Q: A loop lysine stands out at this site on mannose-6-phosphate isomerase, a cupin from Bacillota. How does the starting nanobody meet it?

Target: MYYNPYPCPHWGNPPLFPPDYWRPPLIDLKDYGADPFVVNIEEATLQNPNFRTALWTGKHLQLTLMSIEIGDDIGLEVHPDVDQFLRIEQGQGIVLMGDNKNNLYFQRRVSDNYAIFVPAGIWHNVINTGCTPLKLYSIYAPPEHPHGTIHRTKADAEKAKERKSY

Nanobody: EVQLVESGGGLVQPGGSLTLSCAASGFTFSKYMMAWYRQAPGKKRELVAGIIIDGDTFYMDSVKGRFTISRDNAKNSVYLQMNSLRAEDTAVYYCARYGSSDPGSTSSKHWGQGTLVTVSS

The predicted pose of the binder on its target:
């Protein structure tokens, strides 16, 4: 219907998009938590330009939108007390998981519409192996990042982790 | 100590072929995803191809159909067969292991020192 087609070839004919008048409405990407909120999550995820944007932060769960640059990754990390769900809305990647950073025994391809479940205490990473930015959203239970978190780049996210360590 | 040593780079004409090798030591090679990256002058380092522990592979679109990644767990080695080389393939090629190498490190990858590939007429 309407897609911003990426330069990567794909199987079948891409749909033709008239440039402007078939676009979905722009979503104001900010943290709407913890108020009642309804959104087209695919459209919000595809419109997100940032490495991480908190979209809804509540008491028990948090949703963030993510965009991972071509050939980049989220970064190897673990959340000792947080289960994490990720859903790929657009792109191709590899998910790595394991019981420590030196034993990432679980490795799987993911693409559009794949769900990834990361139990608390499991080391994980997601790598963008596609030809477009990898667009996904993540749900943390309980919340992992401060309310309203925006990391424009992966480097910004890494700086935020360093400040948190003290 | 984790070590990754790339070799096989050199000067080649457009349309030519090269095989890059990466010898790994200091870790249980078979338990890690391995990848090749490259960095052209003035550009950021980019992913080229990778191979996961079950032998499944992926390729970035710029090299798909021309490059082949493989691994030999008995020799602790990963290879990149590069065919139909183009001028835009000129770069330093780096072997990478996914996963931290040190207990205190925040890095997601361990890098080799690189091998230069120059494709020039």
């Amino acid at each position: 219907m309407y897609y911003n087609p990426y330069p990567c070839p794909h199987w079948g004919n891409p749909p033709l998009f008239p440039p402007d008048y078939w676009r979905p409405p722009l979503i104001d990407l900010k943290d709407y938590g913890a108020d009642p909120f309804v959104v087209n999550i695919e459209e919000a995820t595809l419109q997100n330009p940032n490495f991480r944007t908190a979209l809804w932060t509540g008491k028990h769960l948090q949703l963030t939108l993510m965009s991972i640059e071509i050939g980049d990754d989220i970064g190897l990390e673990v959340h000792p007390d947080v289960d994490q769900f990720l859903r790929i809305e657009q792109g191709q990647g590899i998910v790595l998981m394991g019981d420590n950073k030196n034993n990432l025994y679980f490795q799987r391809r993911v693409s559009d519409n794949y769900a990834i479940f990361v139990p608390a205490g499991i080391w994980h990473n997601v790598i963008n192996t596609g030809c477009t930015p990898l667009k996904l959203y993540s749900i943390y239970a309980p919340p992992e990042h401060p309310h309203g978190t925006i990391h424009r780049t992966k480097a910004d996210a890494e700086k935020a982790k360093e400040r948190k360590s003290y | 100590e984790v070590q990754l040593v790339e070799s096989g780079g050199g000067l080649v004409q457009p349309g030519g072929s090269l095989t890059l090798s990466c010898a790994a030591s200091g870790f249980t090679f078979s338990k890690y995803m391995m990848a090749w990256y490259r960095q052209a002058p003035g550009k950021k380092r980019e992913l080229v191809a990778g191979i996961i522990i079950d032998g499944d592979t992926f390729y970035m679109d710029s090299v798909k159909g021309r490059f082949t990644i493989s691994r030999d767990n008995a020799k602790n080695s990963v290879y990149l067969q590069m065919n139909s080389l183009r001028a835009e393939d000129t770069a330093v090629y780096y072997c990478a292991r996914y996963g931290s190498s040190d207990p205190g490190s925040t890095s997601s990858k361990h890098w080799g020192q690189g091998t230069l590939v120059t494709v020039s007429s």

A: Its CDR3 makes backbone hydrogen bonds to that lysine, target K101. All structures and binding outcomes here are computed, not measured. Numbering runs sequentially along each chain, without an antibody scheme.

Q: Binder F58 rests on target I94 and T129, and binder Y98 on target L96 and I127. What's F58I+Y98W likely to do to binding?

A: Likely diminish it greatly. No reliable pose emerges. Resizing both aromatics may spoil the hydrophobic fit, though neither can be blamed alone.

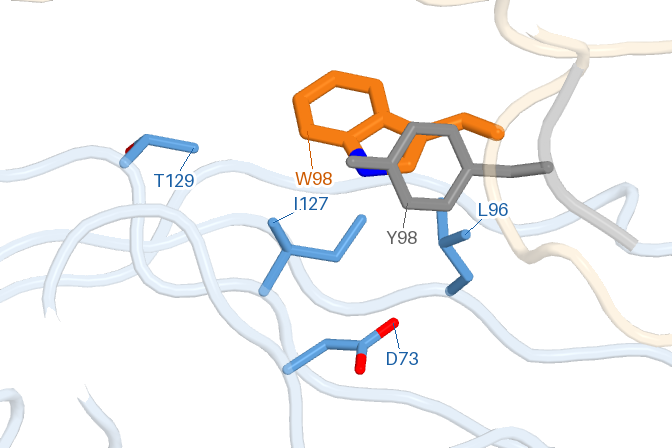
Y98W overlaid on the earlier pose, old side chain gray and new orange, with target D73, L96, I127 and T129 blue. Dashes in these pictures mark polar contacts in a single prediction; the description keeps to bonds found in a majority of the models.

Q: Binder G104 grazes target K101, while binder S108 lies against target L76 and hydrogen-bonds to its backbone. True or false: G104E+S108M weakens binding.

A: True, predicted binding is weaker. The pose is uncertain, but either longer side chain might crowd CDR3.

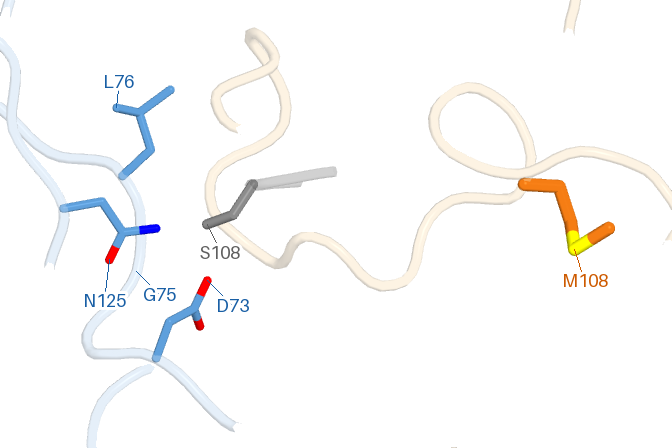
S108M overlaid on the earlier pose, with target D73, G75, L76 and N125.

Q: Would F58T alone, replacing the ring against target I94 and T129, disrupt binding?

A: Yes, predicted binding suffers badly, with no dependable pose. Threonine probably offers too little nonpolar surface.

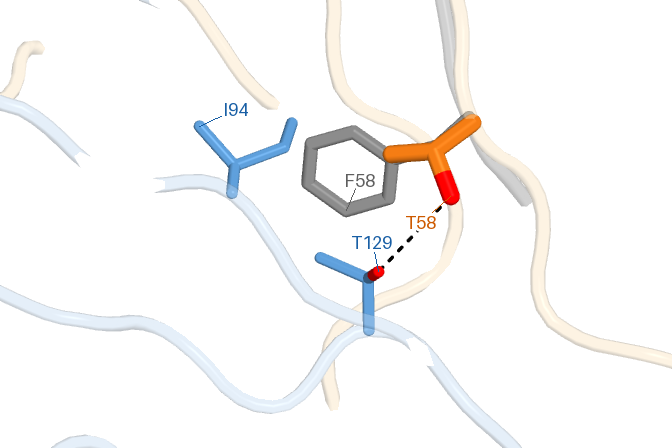
F58T with target I94 and T129.

Q: Binder I52 sits against target I94 and Q107, and binder G104 skims target K101. What's I52L+G104D likely to do?

A: Likely enhance binding greatly, and this design becomes the baseline. Both positions keep the same partners, so contacts don't explain the gain.

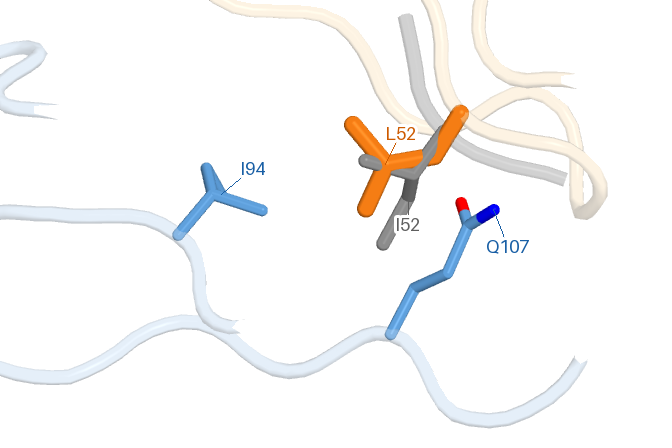
I52L with target I94 and Q107.

Q: Binder K31 brushes target N103 and L104, and binder M33 covers target L96 and I127. True or false: K31S+M33L weakens binding.

A: False, predicted binding strengthens, and both substitutions carry forward. S31 lightly touches target N103 and Q107, while L33 grazes target I94, L96, Q107 and I127. Shorter side chains may let CDR1 settle more comfortably.

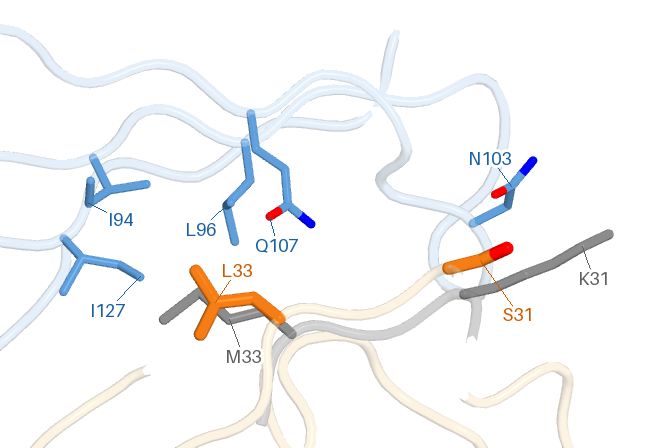
K31S+M33L with target I94, L96, N103, Q107 and I127.

Q: Binder S100 lies against target K101, their backbones hydrogen-bonded. Would S100A disrupt binding?

A: No, predicted binding looks undisturbed, and the baseline stays. Alanine keeps both contacts, suggesting the hydroxyl is dispensable, although binder D102 loses its backbone bond to target K101.

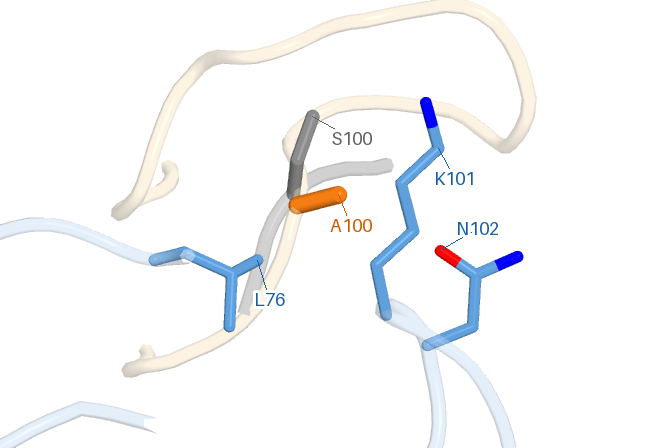
S100A with target L76, K101 and N102.

Q: Binder Y32 leans on target N102 and hydrogen-bonds to its backbone. What's Y32T likely to do?

A: Likely enhance binding greatly, giving a new baseline. T32 only grazes target Q107, but binder S31 gains a hydrogen bond to target N103, and binder S100 pairs backbones with target N102. Removing the ring may let neighbors reach this target loop.

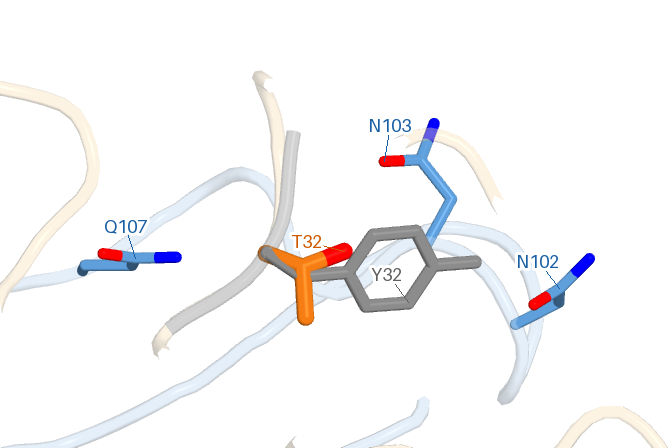
Y32T with target N102, N103 and Q107.

Q: Binder S101 scarcely reaches target N102. True or false: S101G weakens binding.

A: True, it is predicted to be weaker. Glycine still brushes that residue, but binder S100 loses its backbone bond to it, perhaps because CDR3 becomes more flexible.

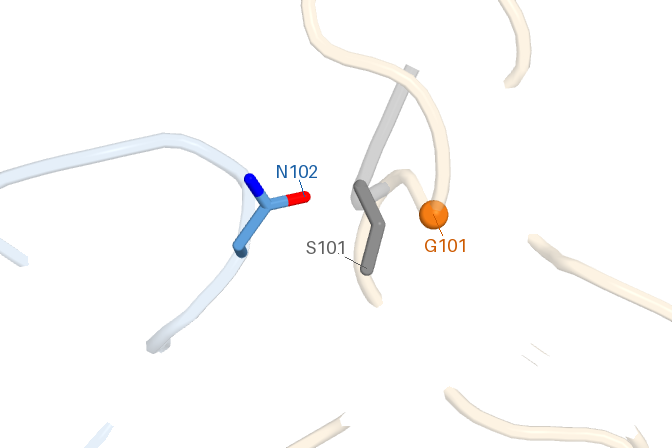
S101G with target N102.

Q: Binder Y98 covers target L96 and I127, and binder S108 hydrogen-bonds to target L76. Would Y98H+S108H disrupt binding?

A: Yes, modelled binding weakens, and the pose shifts. H98 bonds to target K101's backbone and meets target L104, while H108 rests on target L76 and K101. Binder S100 trades target K101 and N102 for a hydrogen bond to target D73. The new contacts apparently don't repay the lost packing and backbone pairing.

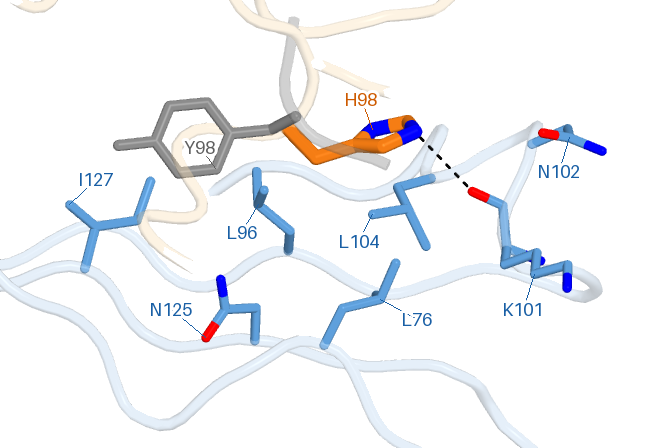
Y98H with target L96, K101, L104 and I127.

Q: Binder L33 now rests on target L96. Binder I53 lies against target Q107, also bonding to it through its own backbone. What's L33N+I53L likely to do?

A: Likely diminish binding sharply, leaving no trustworthy pose. A polar amide may suit the hydrophobic patch poorly, though I53L could contribute.

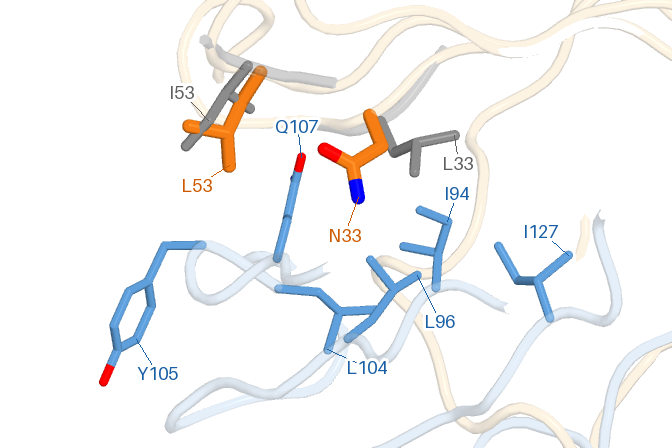
L33N+I53L overlaid on the earlier pose, with target I94, L96, Q107 and I127.

Q: Besides that contact between binder I53 and target Q107, binder D56 forms a salt bridge with target R109. True or false: I53N+D56R weakens binding.

A: True, predicted binding is far weaker. N53 keeps the old contacts and adds a hydrogen bond to target Y105's backbone, but R56 puts positive charge beside target R109, making repulsion a plausible cause. Binder K44 also loses its salt bridge with target E69.

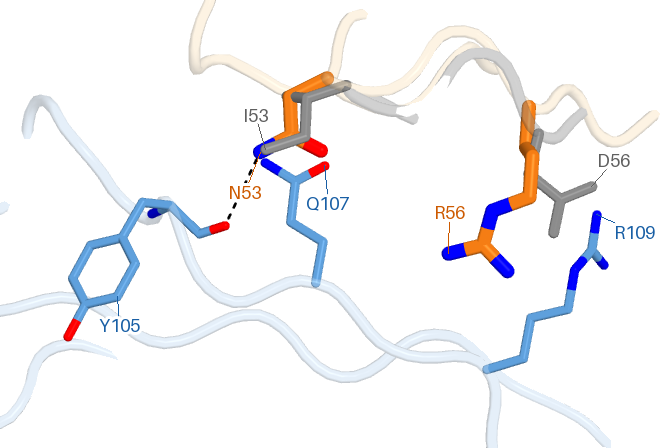
I53N+D56R with target Y105, Q107 and R109.

Q: Binder T57's backbone hydrogen-bonds to target R109, and binder S101 skims target N102. Would T57W+S101T disrupt binding?

A: No, computed binding is about the same, so the baseline stands. W57 keeps the bond, which presumably needs no particular side chain. T101 settles against target N102, while binder S100 stops packing against target K101.

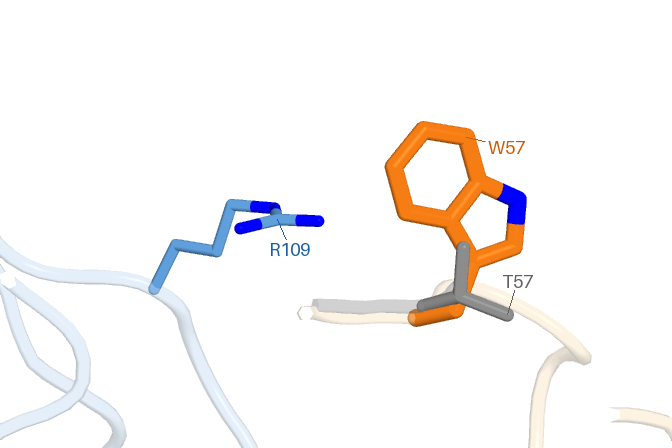
T57W with target R109.

Q: Binder L52 nestles against target I94 and Q107, with binder S101 still just reaching target N102. What's L52R+S101H likely to do?

A: Likely diminish binding severely. With no reliable pose, the cause is uncertain: charge against a hydrophobic surface, added bulk in CDR3, or both.

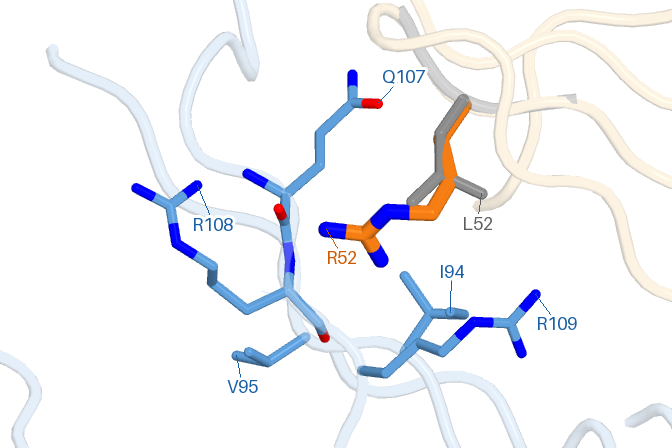
L52R overlaid on the earlier pose, with target I94, Q107, R108 and R109.

Q: Binder T57 hydrogen-bonds to target R109, and binder S108 to target L76. True or false: T57S+S108G weakens binding.

A: False; predicted binding barely shifts, and neither substitution is kept. S57 retains the backbone bond. G108 merely grazes target L76, and the bridge from binder K44 to target E69 disappears, suggesting neither lost interaction is essential.

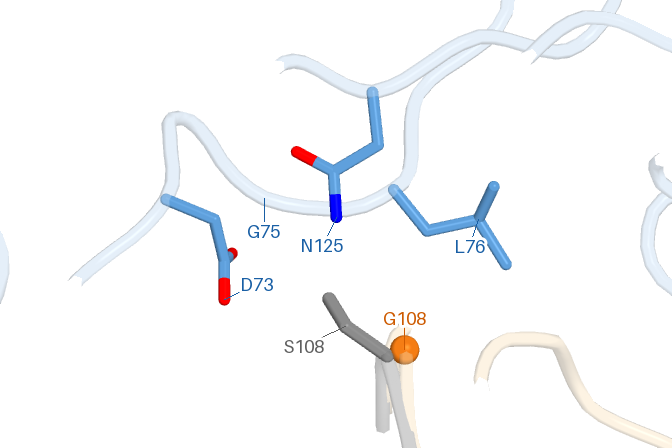
S108G with target D73, G75, L76 and N125.

Q: Binder P103's backbone bonds to target K101, which binder D104 brushes. Would P103R+D104Y disrupt binding?

A: Yes, a large loss is predicted. The pose shifts, R103 forms a salt bridge with target E158, and Y104 finds no stable partner. Binder Y98 leaves target L96, and binder S100 leaves target K101. The substitutions may reshape CDR3 at a cost the bridge cannot cover.

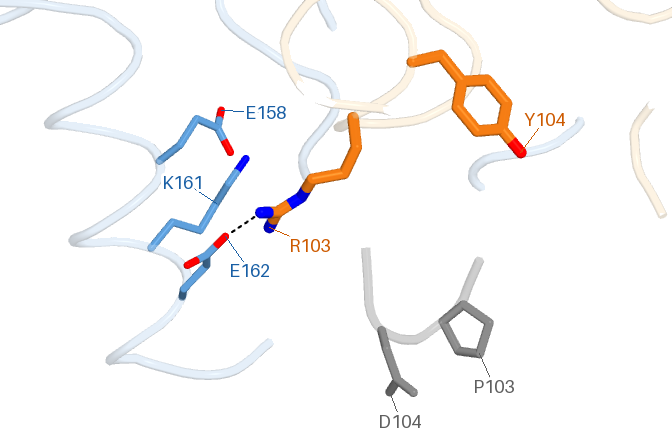
P103R+D104Y with target E158, K161 and E162, the old binder overlaid on the new pose.

Q: Given binder S101's faint contact with target N102, what's S101Y likely to do?

A: Likely diminish binding greatly. Tyrosine makes no lasting contact. Binder S100 loses its packing against target K101 and its bond to target N102, and binder D102 loses its bond to target K101. The ring probably distorts a loop that accommodates serine or threonine.

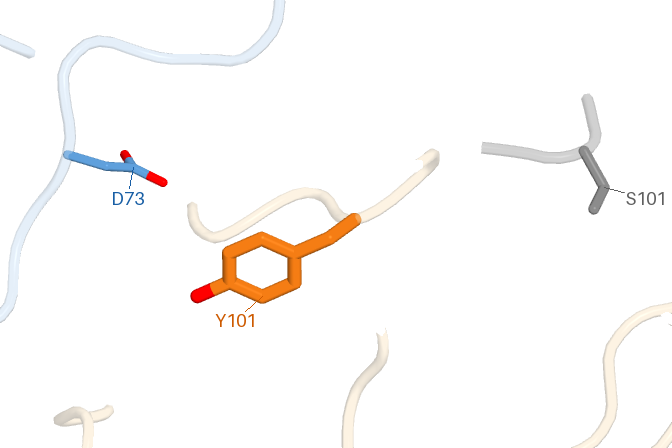
S101Y with target D73, the old binder overlaid on the new pose.

Q: Binder G99 grazes target L76, K101 and L104, and binder S108 bonds to target L76. Would G99Y+S108Y disrupt binding?

A: Yes, predicted binding falls steeply. In a shifted pose, Y99 presses on target L76 and L104 and its backbone bonds to target N125, while Y108 has no steady partner. Despite other new contacts, binder K44, Y98 and S100 lose interactions with target E69, L96 and K101, respectively. Bulk seemingly displaces CDR3.

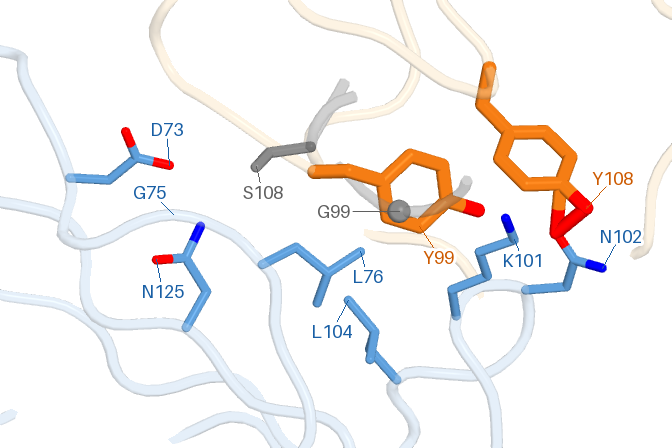
G99Y+S108Y with target L76, K101, L104 and N125.

Q: Which design comes out best overall?

A: The one carrying K31S+Y32T+M33L+I52L+G104D. It is predicted to bind far better than the start, with a confidently modelled interface.

Its sequence: EVQLVESGGGLVQPGGSLTLSCAASGFTFSSTLMAWYRQAPGKKRELVAGILIDGDTFYMDSVKGRFTISRDNAKNSVYLQMNSLRAEDTAVYYCARYGSSDPDSTSSKHWGQGTLVTVSS

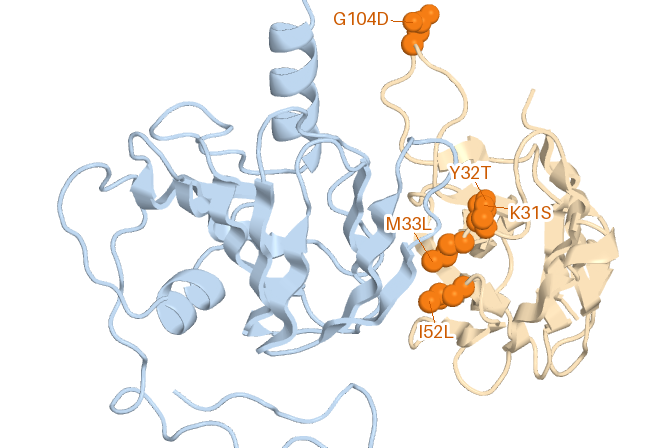
The final complex, target pale blue and binder pale orange, with substituted side chains as orange spheres.

Q: What does this target want from a binder?

A: The predictions favor hydrophobic cover over target I94, L96, I127 and T129, supplied by binder L33, L52, F58 and Y98, with the clearest evidence for F58's ring. They also favor acidic binder D56 facing target R109, and backbone bonds from binder positions 53 and 57, the latter tolerating small or large side chains.

Along target K101 to N103, they favor room for hydrogen bonding: compact S31 and T32 in the binder's CDR1, and serine or alanine at 100 with serine or threonine at 101 in its CDR3.

They disfavor threonine at binder 58 and glycine or tyrosine at 101. Less certainly, since these come only in pairs, they argue against arginine at 52, 56 or 103, asparagine at 33, and bulk at 99 or 108.